A tyrosine on one of the target's helices was the landmark of this site, touched by both the CDR1 and CDR3 loops of the starting nanobody. The target was a RimJ/RimL family protein N-acetyltransferase from Paenibacillus. All structures and binding effects here are model predictions, not experimental findings.

Target sequence: MNLLDNNLRLRPIIMPEDVAIAIPWYLDPEVLYYSEGGESSTKYDSDRVQAMYNYLLNKAEVYIIEVDTKNGWLPIGDVSLFHESGVPIVIGNPEYRSKGIGKRVIQLIINRAKELGRKNISTNGIYTFNERSCRLFESLGFTMVERFIDDDGNECYRFNLVL

Starting nanobody: QVQLVESGGGLVQSGDSLRLSCTASGRIFSEMIMGWYRQAPGKRRELVADILGDGSKNYADSVKGRFTISRDNTKDTVYLQMNSLKPEDTAVYYCNADGFRGNGKYWGKGTQVTVSS

Modelled complex:
């Protein structure tokens, strides 16, 4: 079921077809820097993207973020709503970053969580150096409920929103 | 939570072989990427090899043809067979389990491998 906000939609991922679409997003050093905890030697390829999406599908609703253009719906990233904790989001197409799209995406996820009867939404650990993500969740009313150091030694926040 | 325990490290001579083992305790092994990283003194930790849940394997260029990663999901164990060891392979070797997107990254405490000339 698509989640829609005017020219923005979240459509359920289609496996394995969406793997090819997503590969360029996960070759982007900026994406990897914020998703892998800074500088990393891990490189994504088709197999790793496929493994990631299969893993996420076992634990979450997984959506492709698309924008309506004159040439049709353009995939630009992904977002997941975990059954337990987690709302990871990637805006993979750099032309669509810093344009308020992340906020609209997470608002659609908030609405979906309410439809599911959820009492709250929590993030997984968000690196403290990922200021854009921290501001994004704060702008939607999420509050920091935990600060911790992960196994890699990175400082992280966990945010929560009561629904 | 997942705890990872490495074993099999030691002191060997150039050209020798070693086999590292890493056993996971806890909830879920077969869905995670399991891997081996190493860190030599004064260097950054680097990926040596990883193995995906479907059995696909990746290796660092420096170890291709010499090292083999494998997993036994019935024992929640990942192995690293290290052949033709060189002094450059001297490092602490860490087992890693990766649940993607901040959903559980776990590290073992490491096992020392020392390769003398």
């Amino acid at each position: 079921m698509n989640l829609l906000d005017n020219n923005l939609r979240l459509r359920p991922i289609i496996m394995p077809e969406d793997v090819a679409i997503a590969i360029p997003w996960y070759l982007d050093p900026e994406v990897l820097y914020y998703s892998e905890g800074g500088e990393s030697s891990t490189k994504y390829d088709s197999d790793r993207v496929q493994a990631m999406y299969n893993y996420l599908l076992n634990k979450a609703e997984v959506y492709i973020i698309e924008v309506d253009t004159k040439n049709g719906w353009l995939p630009i990233g992904d977002v997941s709503l975990f059954h337990e904790s987690g709302v990871p989001i990637v805006i993979g197409n750099p032309e669509y970053r810093s344009k308020g799209i992340g906020k609209r995406v997470i608002q659609l996820i908030i609405n979906r969580a309410k439809e599911l009867g959820r009492k709250n939404i929590s993030t997984n650990g968000i690196y403290t150096f990922n200021e854009r993500s921290c501001r994004l969740f704060e702008s939607l009313g999420f509050t920091m409920v935990e600060r911790f150091i992960d196994d890699d030694g990175n400082e992280c926040y966990r945010f929560n929103l009561v629904l | 939570q997942v705890q990872l325990v490495e074993s099999g490290g030691g002191l060997v001579q150039s050209g020798d072989s070693l086999r590292l083992s890493c056993t996971a305790s806890g909830r879920i092994f077969s869905e995670m990427i399991m891997g081996w990283y190493r860190q030599a003194p004064g260097k950054r930790r680097e990926l040596v090899a990883d193995i995906l849940g479907d059995g696909s394997k990746n290796y660092a260029d420096s170890v291709k043809g010499r090292f083999t990663i494998s997993r036994d999901n019935t024992k929640d164990t990942v192995y690293l067979q290290m052949n033709s060891l060189k002094p450059e392979d001297t490092a602490v070797y860490y087992c890693n389990a990766d649940g993607f997107r901040g959903n559980g990254k776990y590290w073992g405490k490491g096992t020392q491998v020392t390769v003398s000339s």

Residues are numbered sequentially along each chain, not by an antibody scheme. Every substitution was made in the binder, on the running best.

Trial 1 put alanine in place of Leu52 and isoleucine in place of Asn103. Leu52, in CDR2, had rested against the target's Asp47, while Asn103, in CDR3, had hydrogen-bonded to the landmark Tyr55 and packed against it and Phe82. Predicted affinity fell, and the pair was dropped. No reliable pose emerged, so the contacts offered no explanation, and neither substitution could be blamed alone.

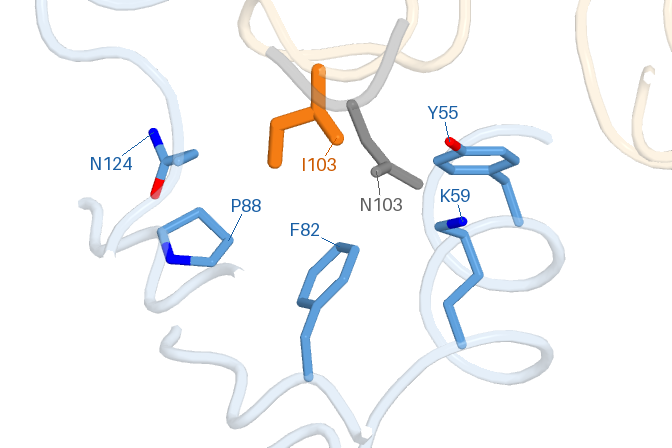
Isoleucine (orange) in place of Asn103 (gray), with target residues in blue, including Tyr55 and Phe82. Throughout, dashed lines are the polar contacts of just the one model drawn; the text goes by what most predictions agree on, which may be fewer bonds.

Trial 2 tested glutamine in place of Arg101, a CDR3 residue that hydrogen-bonded to the target's Tyr26, formed a salt bridge with Asp78 and lay against Met52, Leu56 and Pro88. The complex was expected to be about as stable as before, and arginine stayed. Glutamine lost Asp78 and Leu56 but kept the other contacts and gained a backbone hydrogen bond to the target's Asn124. A long polar side chain apparently sufficed without the charge.

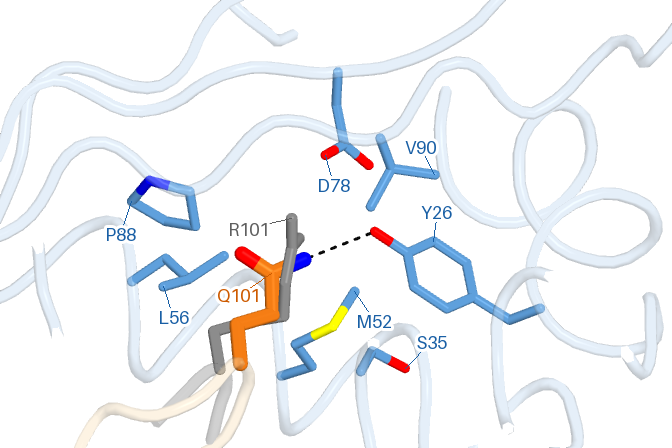
Glutamine in place of Arg101, with the target's Tyr26, Met52, Asp78 and Pro88.

Trial 3 put methionine in place of Asn103, a partner of the target's Tyr55 and Phe82. The computed effect on binding was neutral, so the starting design remained the running best. Methionine gave up Tyr55 and packed against the target's Phe82 and Asn124, suggesting that the asparagine's hydrogen bonds were replaceable.

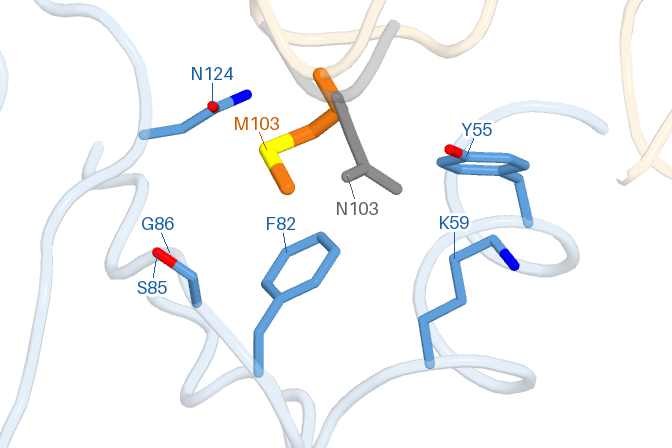
Methionine in place of Asn103, near the target's Tyr55, Phe82 and Asn124.

Trial 4 used serine in place of Arg101, which had reached the target's Tyr26 and Asp78. This variant was predicted to bind far more weakly than the running best and was discarded. Its pose was too uncertain to interpret, but serine was plausibly too short to fill the space or reach Tyr26 as glutamine had.

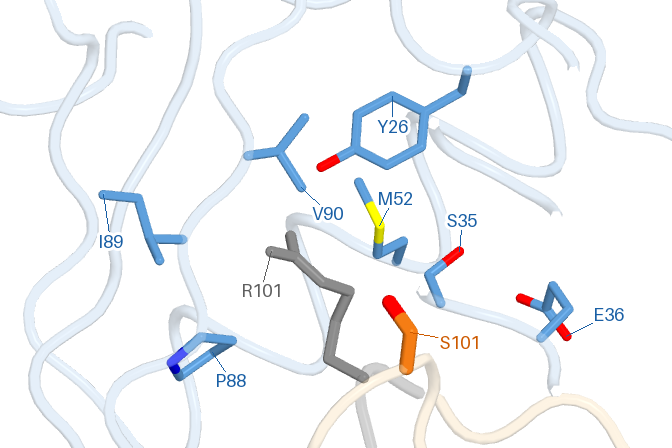
Serine in place of Arg101, with the target's Tyr26, Met52 and Pro88.

Trial 5 introduced lysine in place of Asn58, a CDR2 residue with no lasting target contact. Predicted affinity rose, and this became the running best. Lysine formed a salt bridge with the target's Asp45. Putting an idle position to work against a nearby acid probably outweighed the losses elsewhere, including salt bridges to the target's Asp152.

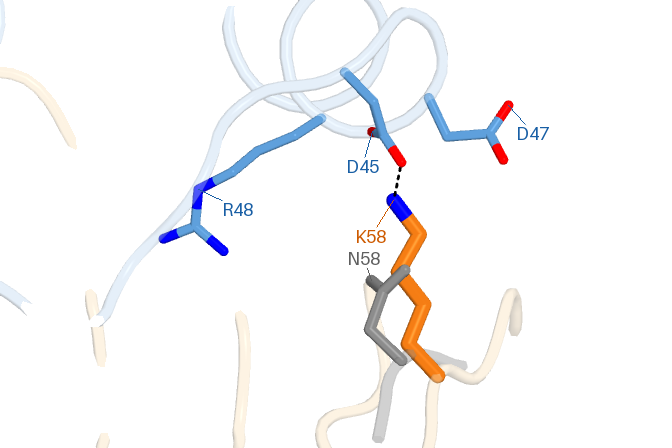
Lysine in place of Asn58, beside the target's Asp45, Asp47 and Arg48.

Trial 6 placed tyrosine in place of Asp98, which lay in CDR3 near the target's like-charged Glu36 while forming a salt bridge with Arg48. The substitution was expected to leave the complex essentially unchanged and was not kept. Tyrosine hydrogen-bonded to Arg48 instead, so relief from repulsion may have been offset by the lost salt bridge.

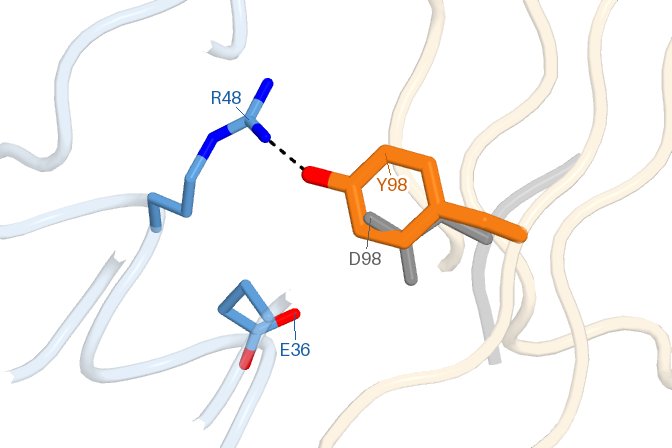
Tyrosine in place of Asp98, with the target's Glu36 and Arg48.

Trial 7 tried valine in place of Arg101, whose target partners were Tyr26, Met52, Leu56, Asp78 and Pro88. The predicted effect was unfavorable for binding, and arginine stayed. Of those partners only Pro88 remained, probably because a short, nonpolar side chain could neither reach far nor hydrogen-bond.

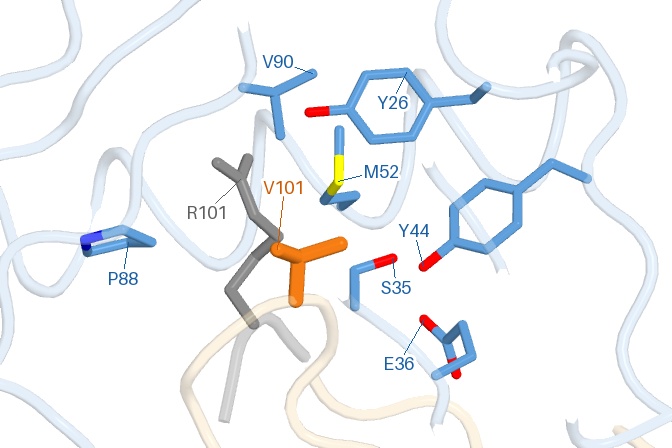
Valine in place of Arg101, with the target's Tyr26, Met52 and Pro88.

Trial 8 put proline in place of Asn103, which still contacted the target's Tyr55 and Phe82. Modelled binding was on par with that of the running best, and proline was not adopted. It settled on a different target patch, made of Gly125, Phe148, Asp150 and Cys156, while the binder's Gly102 gained backbone hydrogen bonds. The loop seemed to have another, comparably good resting place.

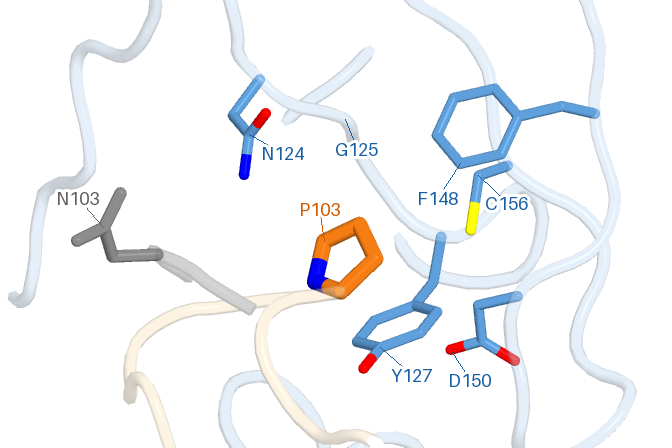
Proline in place of Asn103, with the old binder laid onto the new pose near the target's Gly125, Phe148, Asp150 and Cys156.

Trial 9 introduced valine in place of Gly99, whose backbone had hydrogen-bonded from CDR3 to the target's Tyr55. Predicted affinity went up, and valine was carried forward. It packed against Tyr55, and the pose shifted, bringing the binder's Leu52 and Lys58 against the target's Arg48. The gain may have come from this repositioning as much as from the added hydrophobic contact.

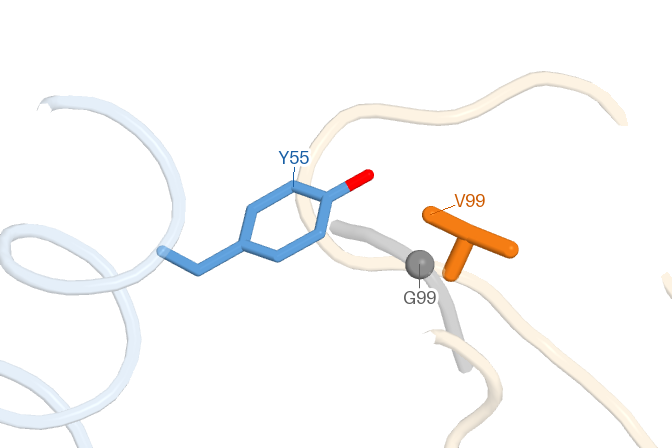
Valine in place of Gly99, beside the target's Tyr55.

Trial 10 tested glycine in place of Ser56, a CDR2 residue that only grazed the target's Arg48. The complex was expected to be neither stronger nor weaker, and serine stayed. Glycine was just as peripheral, which suggested that the side chain contributed little.

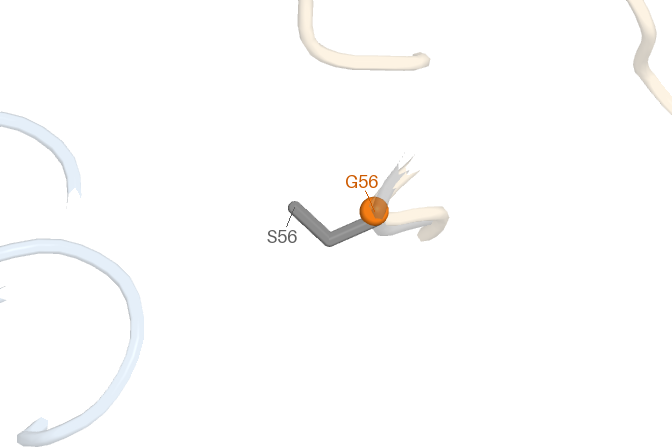
Glycine in place of Ser56, with no target residue close enough to draw.

Trial 11 put alanine in place of Asn103, which in the shifted pose lay against the target's Gly125 and Phe148. The computed effect on binding was strongly favorable, making this the running best. Alanine formed a backbone-to-backbone hydrogen bond with the target's Gly125 and nestled against it, Ile126, Tyr127 and Cys156. Its small size probably let the main chains meet. Elsewhere, the binder's Asp98 and Val99 engaged the target's Lys43, and Val99 left Tyr55.

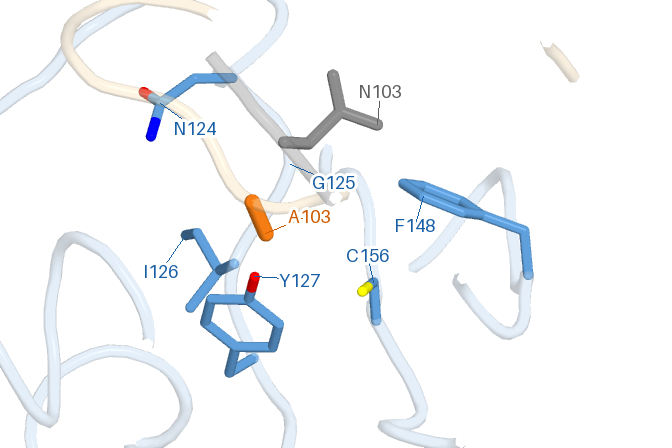
Alanine in place of Asn103, with the target's Gly125, Ile126, Tyr127 and Cys156.

Trial 12 combined tryptophan in place of Phe100 with glutamate in place of Gly102, both in CDR3. Phe100 had packed against the target's Lys43, Tyr44, Ala51, Met52 and Tyr55, whereas Gly102 only brushed Ser35, Asn124 and Gly125. Binding was predicted to be stronger than that of the running best, and both were kept. Tryptophan exchanged Ala51 for the target's Arg48. Glutamate packed on Asn124, hydrogen-bonded to the Gly125 backbone and formed a salt bridge with the target's Arg158. Either the larger ring or the new charge pair could have helped, but neither was tested alone.

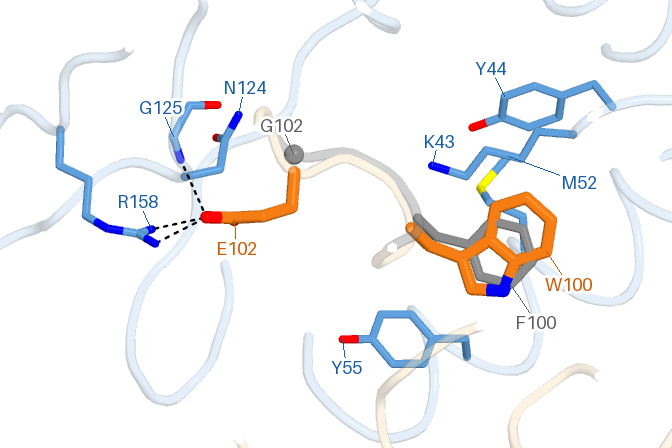
Tryptophan in place of Phe100 and glutamate in place of Gly102, with the target's Tyr44, Met52, Tyr55, Gly125 and Arg158.

Trial 13 used isoleucine in place of Arg101, which now bonded to the target's Asn124 as well as Tyr26 and Asp78. Predicted affinity dropped, and arginine was retained. Isoleucine kept the packing on the target's Met52, Leu56 and Pro88 but none of the polar contacts, so hydrophobic bulk alone appeared insufficient.

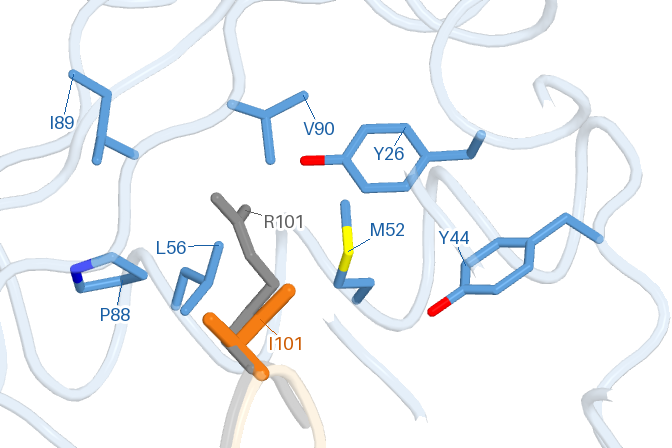
Isoleucine in place of Arg101, with the target's Tyr26, Met52, Leu56 and Pro88.

Trial 14 paired leucine in place of Ala103 with histidine in place of Tyr106. Ala103 had hydrogen-bonded to the target's Gly125 backbone and packed around it, and Tyr106, also in CDR3, had leaned on the target's Asp150. The pair was expected to weaken the complex and was set aside. Leucine kept the packing but lost the hydrogen bond, while histidine left Asp150 and scarcely reached the target's Asp151. Either loss might have been responsible.

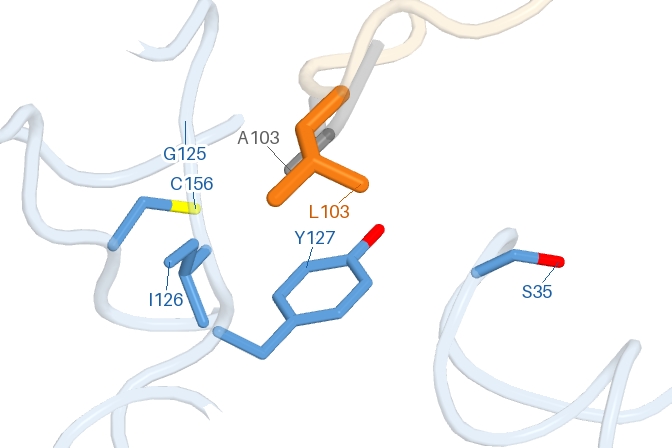
Leucine in place of Ala103, with the target's Gly125, Ile126, Tyr127 and Cys156.

Trial 15 put aspartate in place of Gly104, whose backbone had hydrogen-bonded from CDR3 to the target's Tyr127. The modelled effect was unfavorable for binding, and glycine stayed. Aspartate gained a salt bridge with the target's Arg158, but the Tyr127 bond disappeared, as did contacts from the binder's Gln1 to the target's Glu146 and Phe148. The new charge pair apparently did not repay those losses.

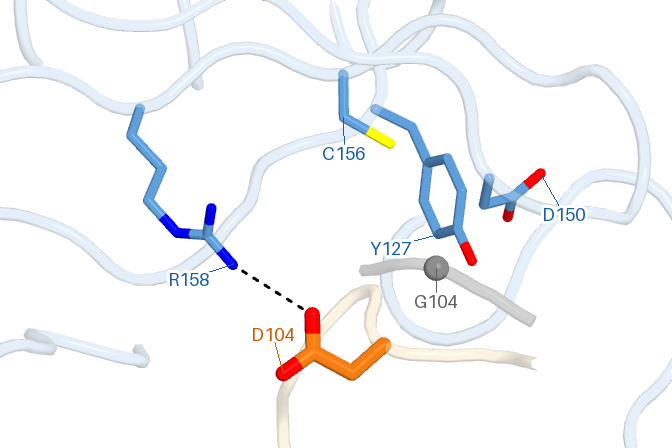
Aspartate in place of Gly104, with the target's Tyr127, Asp150 and Arg158.

The overall best was the design from trial 12, carrying Lys58, Val99, Trp100, Glu102 and Ala103. Its interface was modelled with confidence, and it was predicted to bind far better than the start.

Final nanobody: QVQLVESGGGLVQSGDSLRLSCTASGRIFSEMIMGWYRQAPGKRRELVADILGDGSKKYADSVKGRFTISRDNTKDTVYLQMNSLKPEDTAVYYCNADVWREAGKYWGKGTQVTVSS

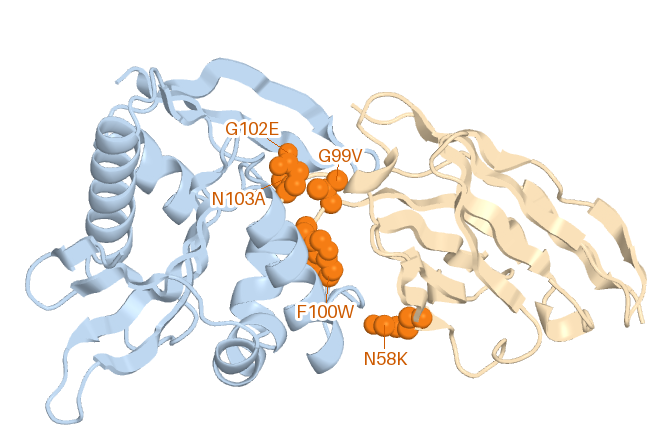
The final complex, with the target in pale blue, the binder in pale orange and side chains that differ from the start as orange spheres.

For this target, the predictions favored an interface carried mainly by CDR3. Binder position 101 needed a long polar side chain able to reach the target's Tyr26, with glutamine matching arginine when tested. Valine was preferred to glycine at 99, and a small alanine at 103, with glycine at 104, suited backbone bonding to the target's Gly125 and Tyr127. A large aromatic at 100 against the target's Met52 and Tyr55 and an acid at 102 facing its Arg158 were favored as a pair. In CDR2, lysine at 58 complemented the target's Asp45. The predictions argued against short or purely hydrophobic side chains at 101, against aspartate at 104 and, less certainly, against bulky branched residues at 103, which were only tested alongside other substitutions.